# Exploring a nanobody interface with a DUF2188 protein

Our target was the DUF2188 domain-containing protein from Enterobacterales.

Target sequence: MFNENFLPPDPDNPGWVIAWGVVKSEKWDLAGVYGNQEDANAKAEEMGDDYQVHFGSHKLGTKDFIWND

Starting nanobody, numbered sequentially along the chain: QVQLQESGGGLVQAGESLRLSCAASGGTSSLKTMGWFRQAPGKEREFVASIFKKDGSTYAMDFVKGRFTISRDNSKNTLYLQMNSLKPEDTAVYYCAAARRGALTKSADPFNYWGQGTQVTVSS

Here is the predicted structure of the unmutated complex.
Amino acid sequence: MFNENFLPPDPDNPGWVIAWGVVKSEKWDLAGVYGNQEDANAKAEEMGDDYQVHFGSHKLGTKDFIWND
Amino acid sequence: QVQLQESGGGLVQAGESLRLSCAASGGTSSLKTMGWFRQAPGKEREFVASIFKKDGSTYAMDFVKGRFTISRDNSKNTLYLQMNSLKPEDTAVYYCAAARRGALTKSADPFNYWGQGTQVTVSS
Repeated sequence: MFNENFLPPDPDNPGWVIAWGVVKSEKWDLAGVYGNQEDANAKAEEMGDDYQVHFGSHKLGTKDFIWND
Repeated sequence: QVQLQESGGGLVQAGESLRLSCAASGGTSSLKTMGWFRQAPGKEREFVASIFKKDGSTYAMDFVKGRFTISRDNSKNTLYLQMNSLKPEDTAVYYCAAARRGALTKSADPFNYWGQGTQVTVSS
């Protein structure tokens, strides 16, 4: 379960929160969501080279994440 | 503006195959994720499969895994859904969808562009 409940709401997507997500697109995995880039970067280093950090939006209660880049 | 047009639907018998196509036009360079949704009568639209444009990685729901394959022809801006071993429960309108963002989600919310749908009917 992600620590997601204090993240700021996404005004464009009700039920989603703005976050830095640690994402592995190859196997569709979201390893964590964070309120700042530094924490996401630390998680990505722990998870390995297959994970990337993206700024985006996360749907509460799911492993869903969307990003711009 | 991006436009999506599905084709390839029809009536088939259980166990047969169909290949759906989705032609994309109009500013398609902005798209990062493409996918297929379906809607059976009286049910909510549900996610079937998606593909990332950048690296070609795919995801499909367990209820179709091993039977349906999503793919994309970058040179023609065309998305495909190969549907094998069809079952009556696969009967639905199939929608092509596209998003301007990377989208690790089964939700329709981030998909900006939708086709009109193509009917697939599987008789027993």

Every structure and binding effect described here was predicted by computer, and none was measured.

## 1. L104W

We begin in CDR3 with L104W, whose predicted interface was worse than that of the starting design. The leucine had rested against target W28, D29, L30 and W67, with a backbone hydrogen bond to F65. With tryptophan, the nanobody could not be placed reliably, so crowding by the large ring was only a possible explanation. The starting design remained the current lead.

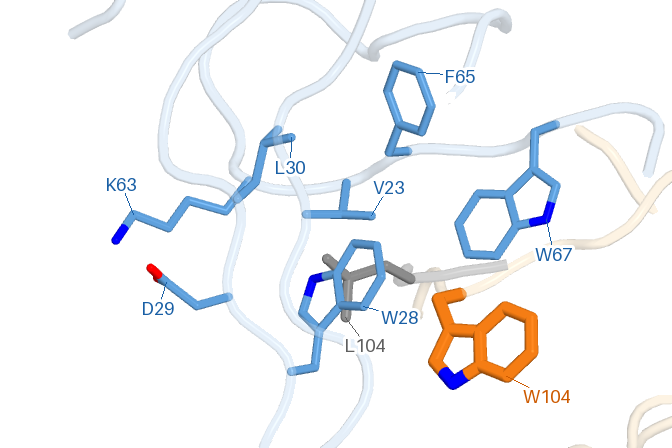
L104W near target W28, L30, F65 and W67, with the old side chain gray, the new one orange and target residues blue. Here and below, any dashes link polar atoms that lie close in one sampled model; a bond that most other predictions lack is treated as absent in the text.

## 2. G102Y

Next came G102Y, also in CDR3. The computed verdict: a large gain.

Glycine had offered only a backbone hydrogen bond to target W67. Tyrosine kept it, lay against target W67, N68 and D69, and hydrogen-bonded to D69. Binder K32 also gained a hydrogen bond to target N68. The ring and its hydroxyl probably made use of vacant surface at the end of the target chain. This mutant became the current lead.

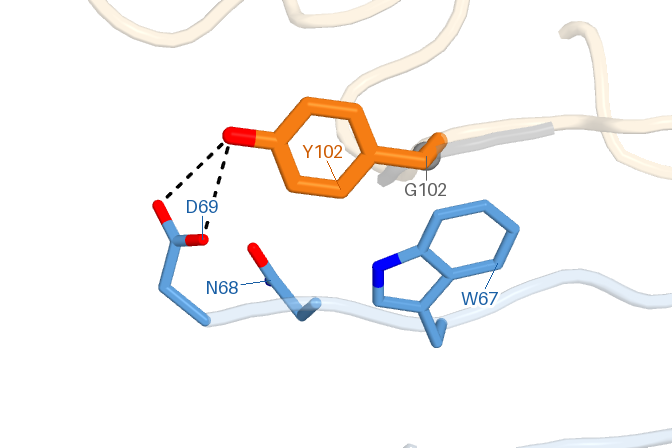
G102Y beside target W67, N68 and D69.

## 3. Y59F/L104K

Y59F/L104K, spanning CDR2 and CDR3, was predicted to bind less strongly than the current lead. Phenylalanine only grazed target W28, where tyrosine had sat snugly. Lysine kept its backbone bond but traded target D29 for W67, and binder S50 and F52 both lost target W28. Placing a charge among aromatic rings may have been costly, though this mutant could not separate the two changes.

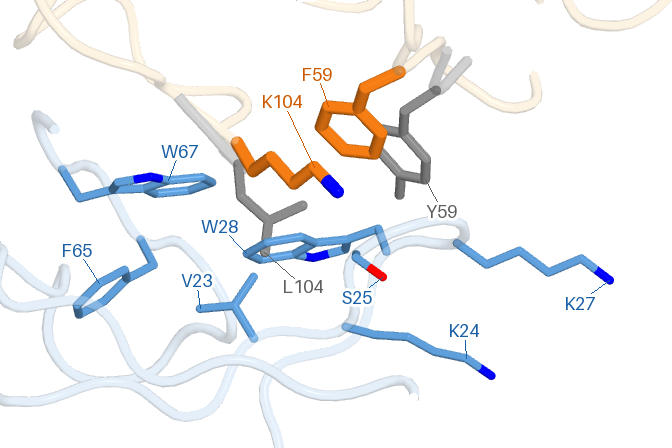
Y59F/L104K with target K27, W28, F65 and W67.

## 4. L104F

With L104F, modelled binding dropped. Like leucine, phenylalanine touched target W28 and D29 and bonded to the F65 backbone. The losses lay in CDR2, where binder S50 left target W28, and binder S57 left target S25 and E26. Perhaps the rigid ring shifted how the nanobody sat.

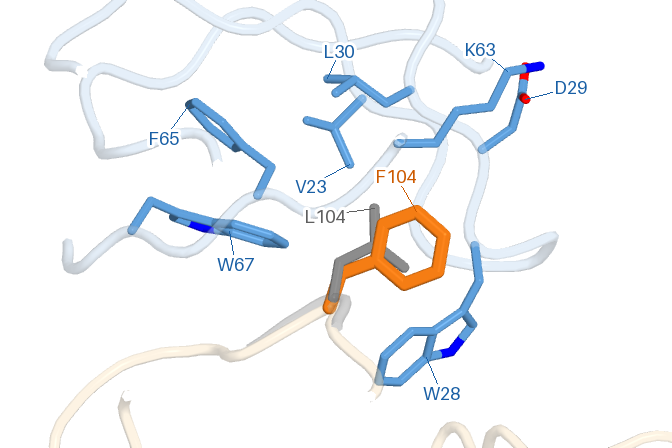
L104F among target W28, D29, L30 and F65.

## 5. D109K

When D109K reversed a charge in CDR3, what we saw was looser predicted binding. Aspartate had touched target W16 and hydrogen-bonded to it, whereas lysine met target N13 instead. Binder S57 also lost target E26. A carboxylate can accept a hydrogen bond from tryptophan's ring NH and a charged lysine cannot, which plausibly mattered.

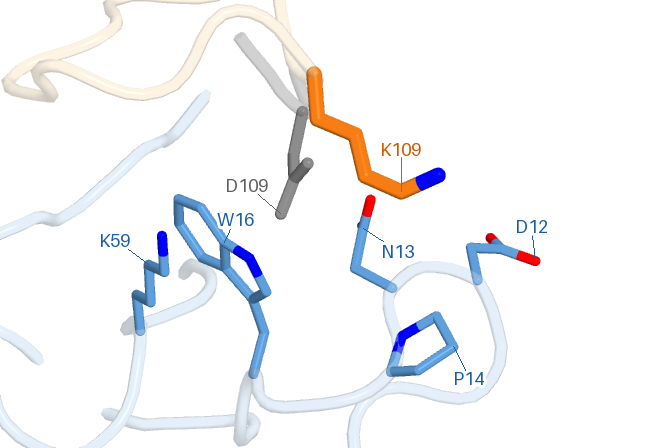
D109K near target D12, N13 and W16.

## 6. A103L/L104M

The predicted interface of A103L/L104M was better than that of the current lead. In CDR3, alanine had only skimmed the target, while leucine settled on target I66. Methionine kept the contacts of the leucine it replaced and added packing against target V23, L30 and F65, perhaps because its flexible chain could follow that hydrophobic surface.

Elsewhere, binder framework residue F47 met target W28 as binder S50 and F52 left it, and the binder's T58 backbone bonded to target E26. Neither change could take sole credit, and both joined G102Y in the current lead.

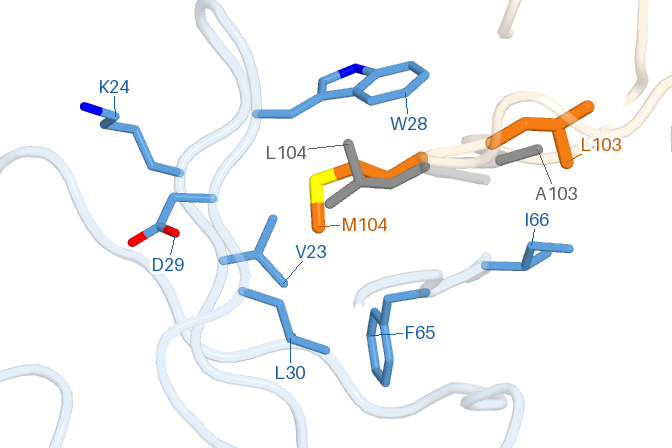
A103L/L104M with target V23, W28, L30, F65 and I66.

## 7. L103Y

Then came L103Y, and the computed verdict was a large loss. Tyrosine still touched target I66, as leucine had, but binder T105 lost its contact with that residue. The ring may have displaced its neighbour, although the contacts hardly explained so steep a fall.

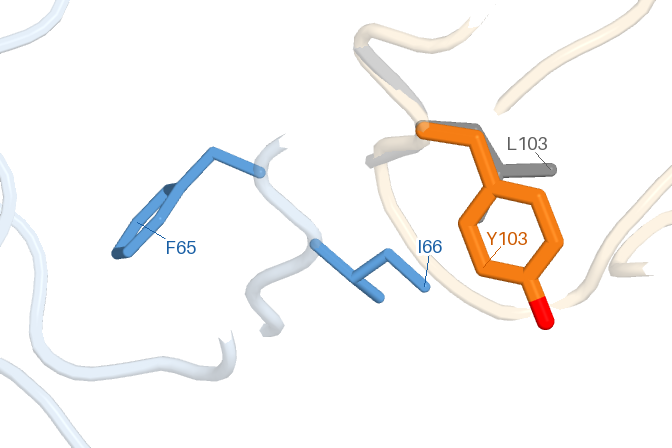
L103Y beside target F65 and I66.

## 8. S50G

The CDR2 mutant S50G was expected to bind more weakly than the current lead. Serine and glycine alike merely brushed target W28, so the effect seemed indirect, possibly through a more flexible backbone. Binder F52 regained target W28, but binder T58, T105 and K106 lost their contacts with target E26, I66 and W28, respectively.

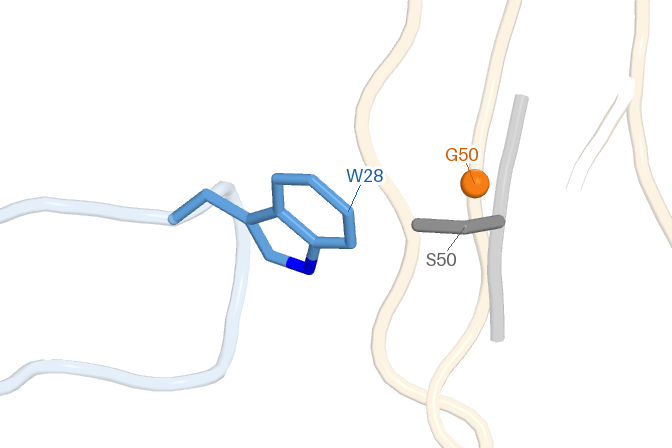
S50G next to target W28.

## 9. T105I

With T105I in CDR3, binding fell, according to the model. Threonine had touched target D64 and I66 and hydrogen-bonded to D64. Isoleucine kept the packing and even reached target W16, but had no hydroxyl to offer the carboxylate. Apparently the extra hydrophobic contact could not repay that bond.

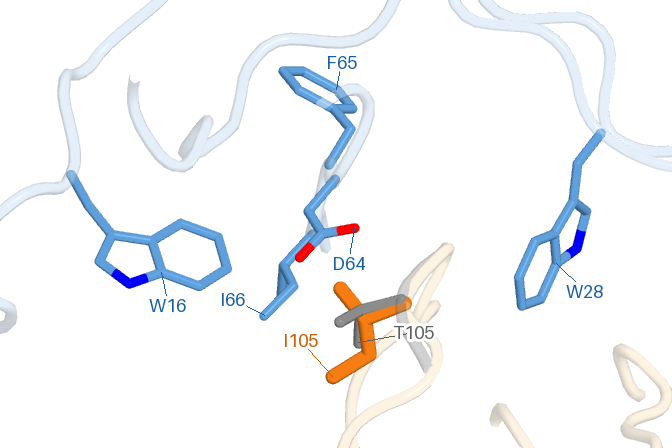
T105I among target W16, D64 and I66.

## 10. T58Y/T105N

Introducing T58Y/T105N gave us looser computed binding. In CDR2, tyrosine kept the backbone bond to target K27 but lost the one to E26. Asparagine still touched target D64, yet gave up both the hydrogen bond and the contact with target I66. Either change could have been responsible, but notice that being polar was not enough to reproduce threonine's contacts.

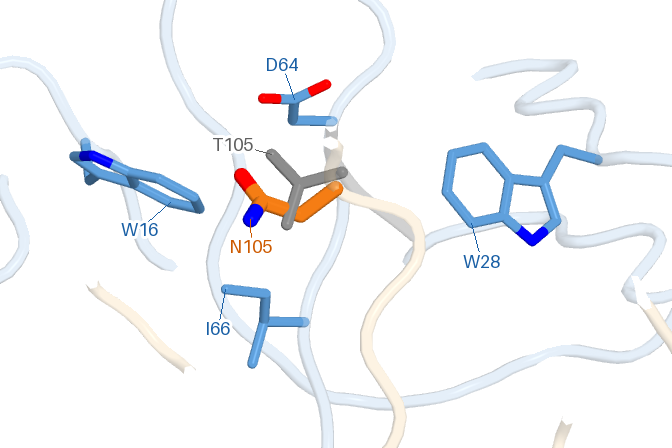
T105N near target W16, D64 and I66.

## 11. M104K

For M104K, the modelled interface was far worse than the current lead's. Methionine had nestled among target V23, W28, D29, L30 and F65, while the lysine mutant yielded no trustworthy arrangement. Both side chains are long and flexible, so the likely difficulty was burying a charge in a mostly hydrophobic patch.

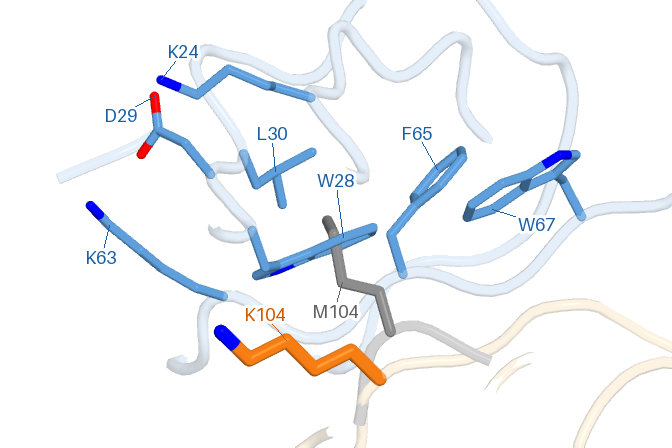
M104K with target W28, D29, L30 and F65.

## 12. Y59F

What about Y59F alone? The predicted verdict was a loss. Without its hydroxyl, the ring stayed on target W28 but left K27. Binder T58 lost its backbone bonds to target E26 and K27, and gains elsewhere, including a bond from binder D55 to target S25, did not compensate. The hydroxyl may have helped align CDR2 with this target loop.

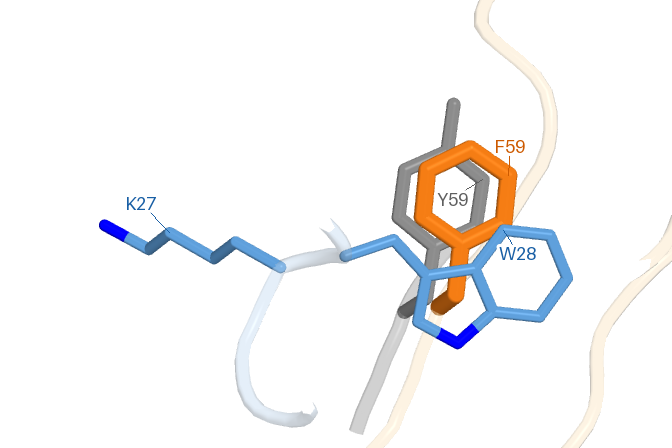
Y59F beside target K27 and W28.

## 13. F52Q

F52Q, in CDR2, was predicted to bind less strongly than the current lead. Phenylalanine had pressed against target S25 and W67, which glutamine scarcely reached. Binder R101 and M104 picked up target W67, but binder T58 again lost its bonds. A flexible amide was probably a poor substitute for a broad aromatic face.

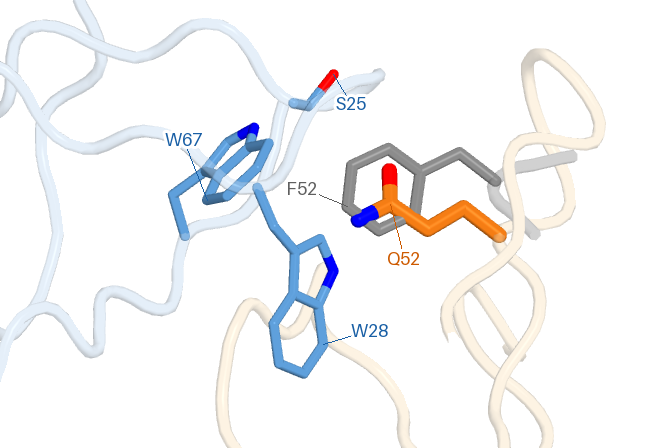
F52Q near target S25, W28 and W67.

## 14. T105K

With T105K, modelled binding dropped sharply. You might have expected a salt bridge to target D64, but no dependable binding geometry emerged. Threonine had fitted against target D64 and I66, and lysine may simply have been too long to bond from that position.

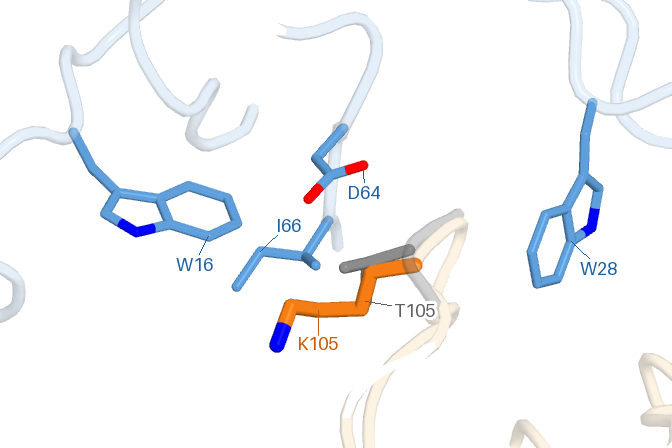
T105K among target W16, D64 and I66.

## 15. S57F

When S57F entered CDR2, predicted binding held about steady. Phenylalanine retained serine's packing against target S25 and E26 but lost its hydrogen bond to the E26 backbone. Binder T58 also lost its bonds, while binder R101 gained target W67. The ring's larger surface may have offset the losses. The current lead stayed as it was.

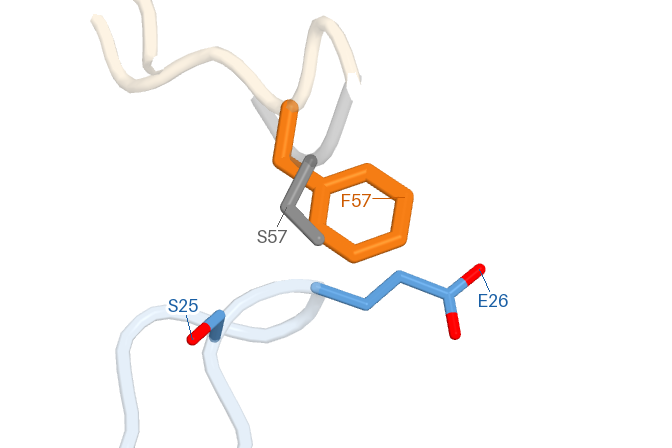
S57F beside target S25 and E26.

## 16. F52N/L103Y

The computed interface of F52N/L103Y was far worse than that of the current lead. Phenylalanine had covered target S25 and W67, and leucine target I66, but this mutant's placement was too uncertain to read new contacts. The result echoed F52Q and L103Y without telling us what asparagine itself contributed.

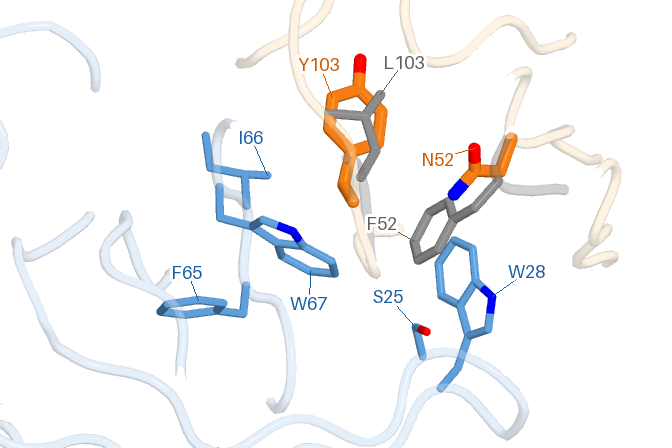
F52N/L103Y with target S25, I66 and W67.

## What the predictions favored

The best design overall carried G102Y/A103L/L104M. It was predicted to bind far better than the start, with a confidently modelled interface.

Final sequence: QVQLQESGGGLVQAGESLRLSCAASGGTSSLKTMGWFRQAPGKEREFVASIFKKDGSTYAMDFVKGRFTISRDNSKNTLYLQMNSLKPEDTAVYYCAAARRYLMTKSADPFNYWGQGTQVTVSS

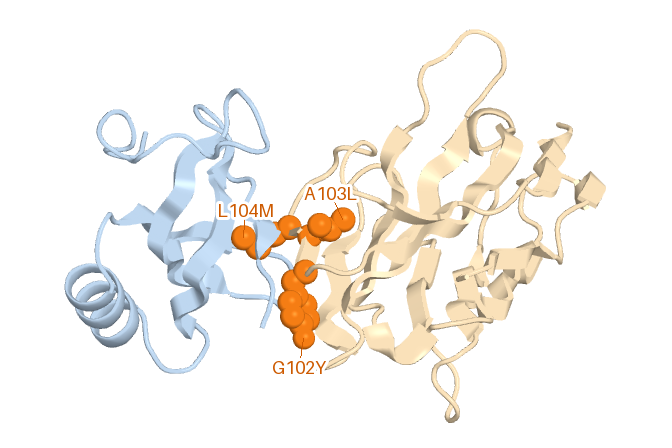
The final complex, with the target pale blue, the binder pale orange and the G102Y/A103L/L104M side chains as orange spheres.

So what did this target want? The predictions favored a CDR3 whose backbone paired with the target strand at F65 and W67. The clearest gain came from tyrosine at binder position 102, its ring and hydroxyl reaching target D69. Binder L103 and M104 together supplied nonaromatic hydrophobic chains for target I66 and the patch around W28, while binder T105 offered a compact hydrogen-bond donor to target D64. Aspartate was preferred to lysine at binder position 109.

In CDR2, the predictions favored binder F52 against target S25 and W67, and binder Y59, hydroxyl included, against target K27 and W28. Binder position 57 accepted either serine or phenylalanine.

On the binder, they argued against aromatic rings at 103 or 104, lysine at 104 or 105, glutamine at 52, glycine at 50, and trading the hydrogen bond at 105 for extra hydrophobic contact.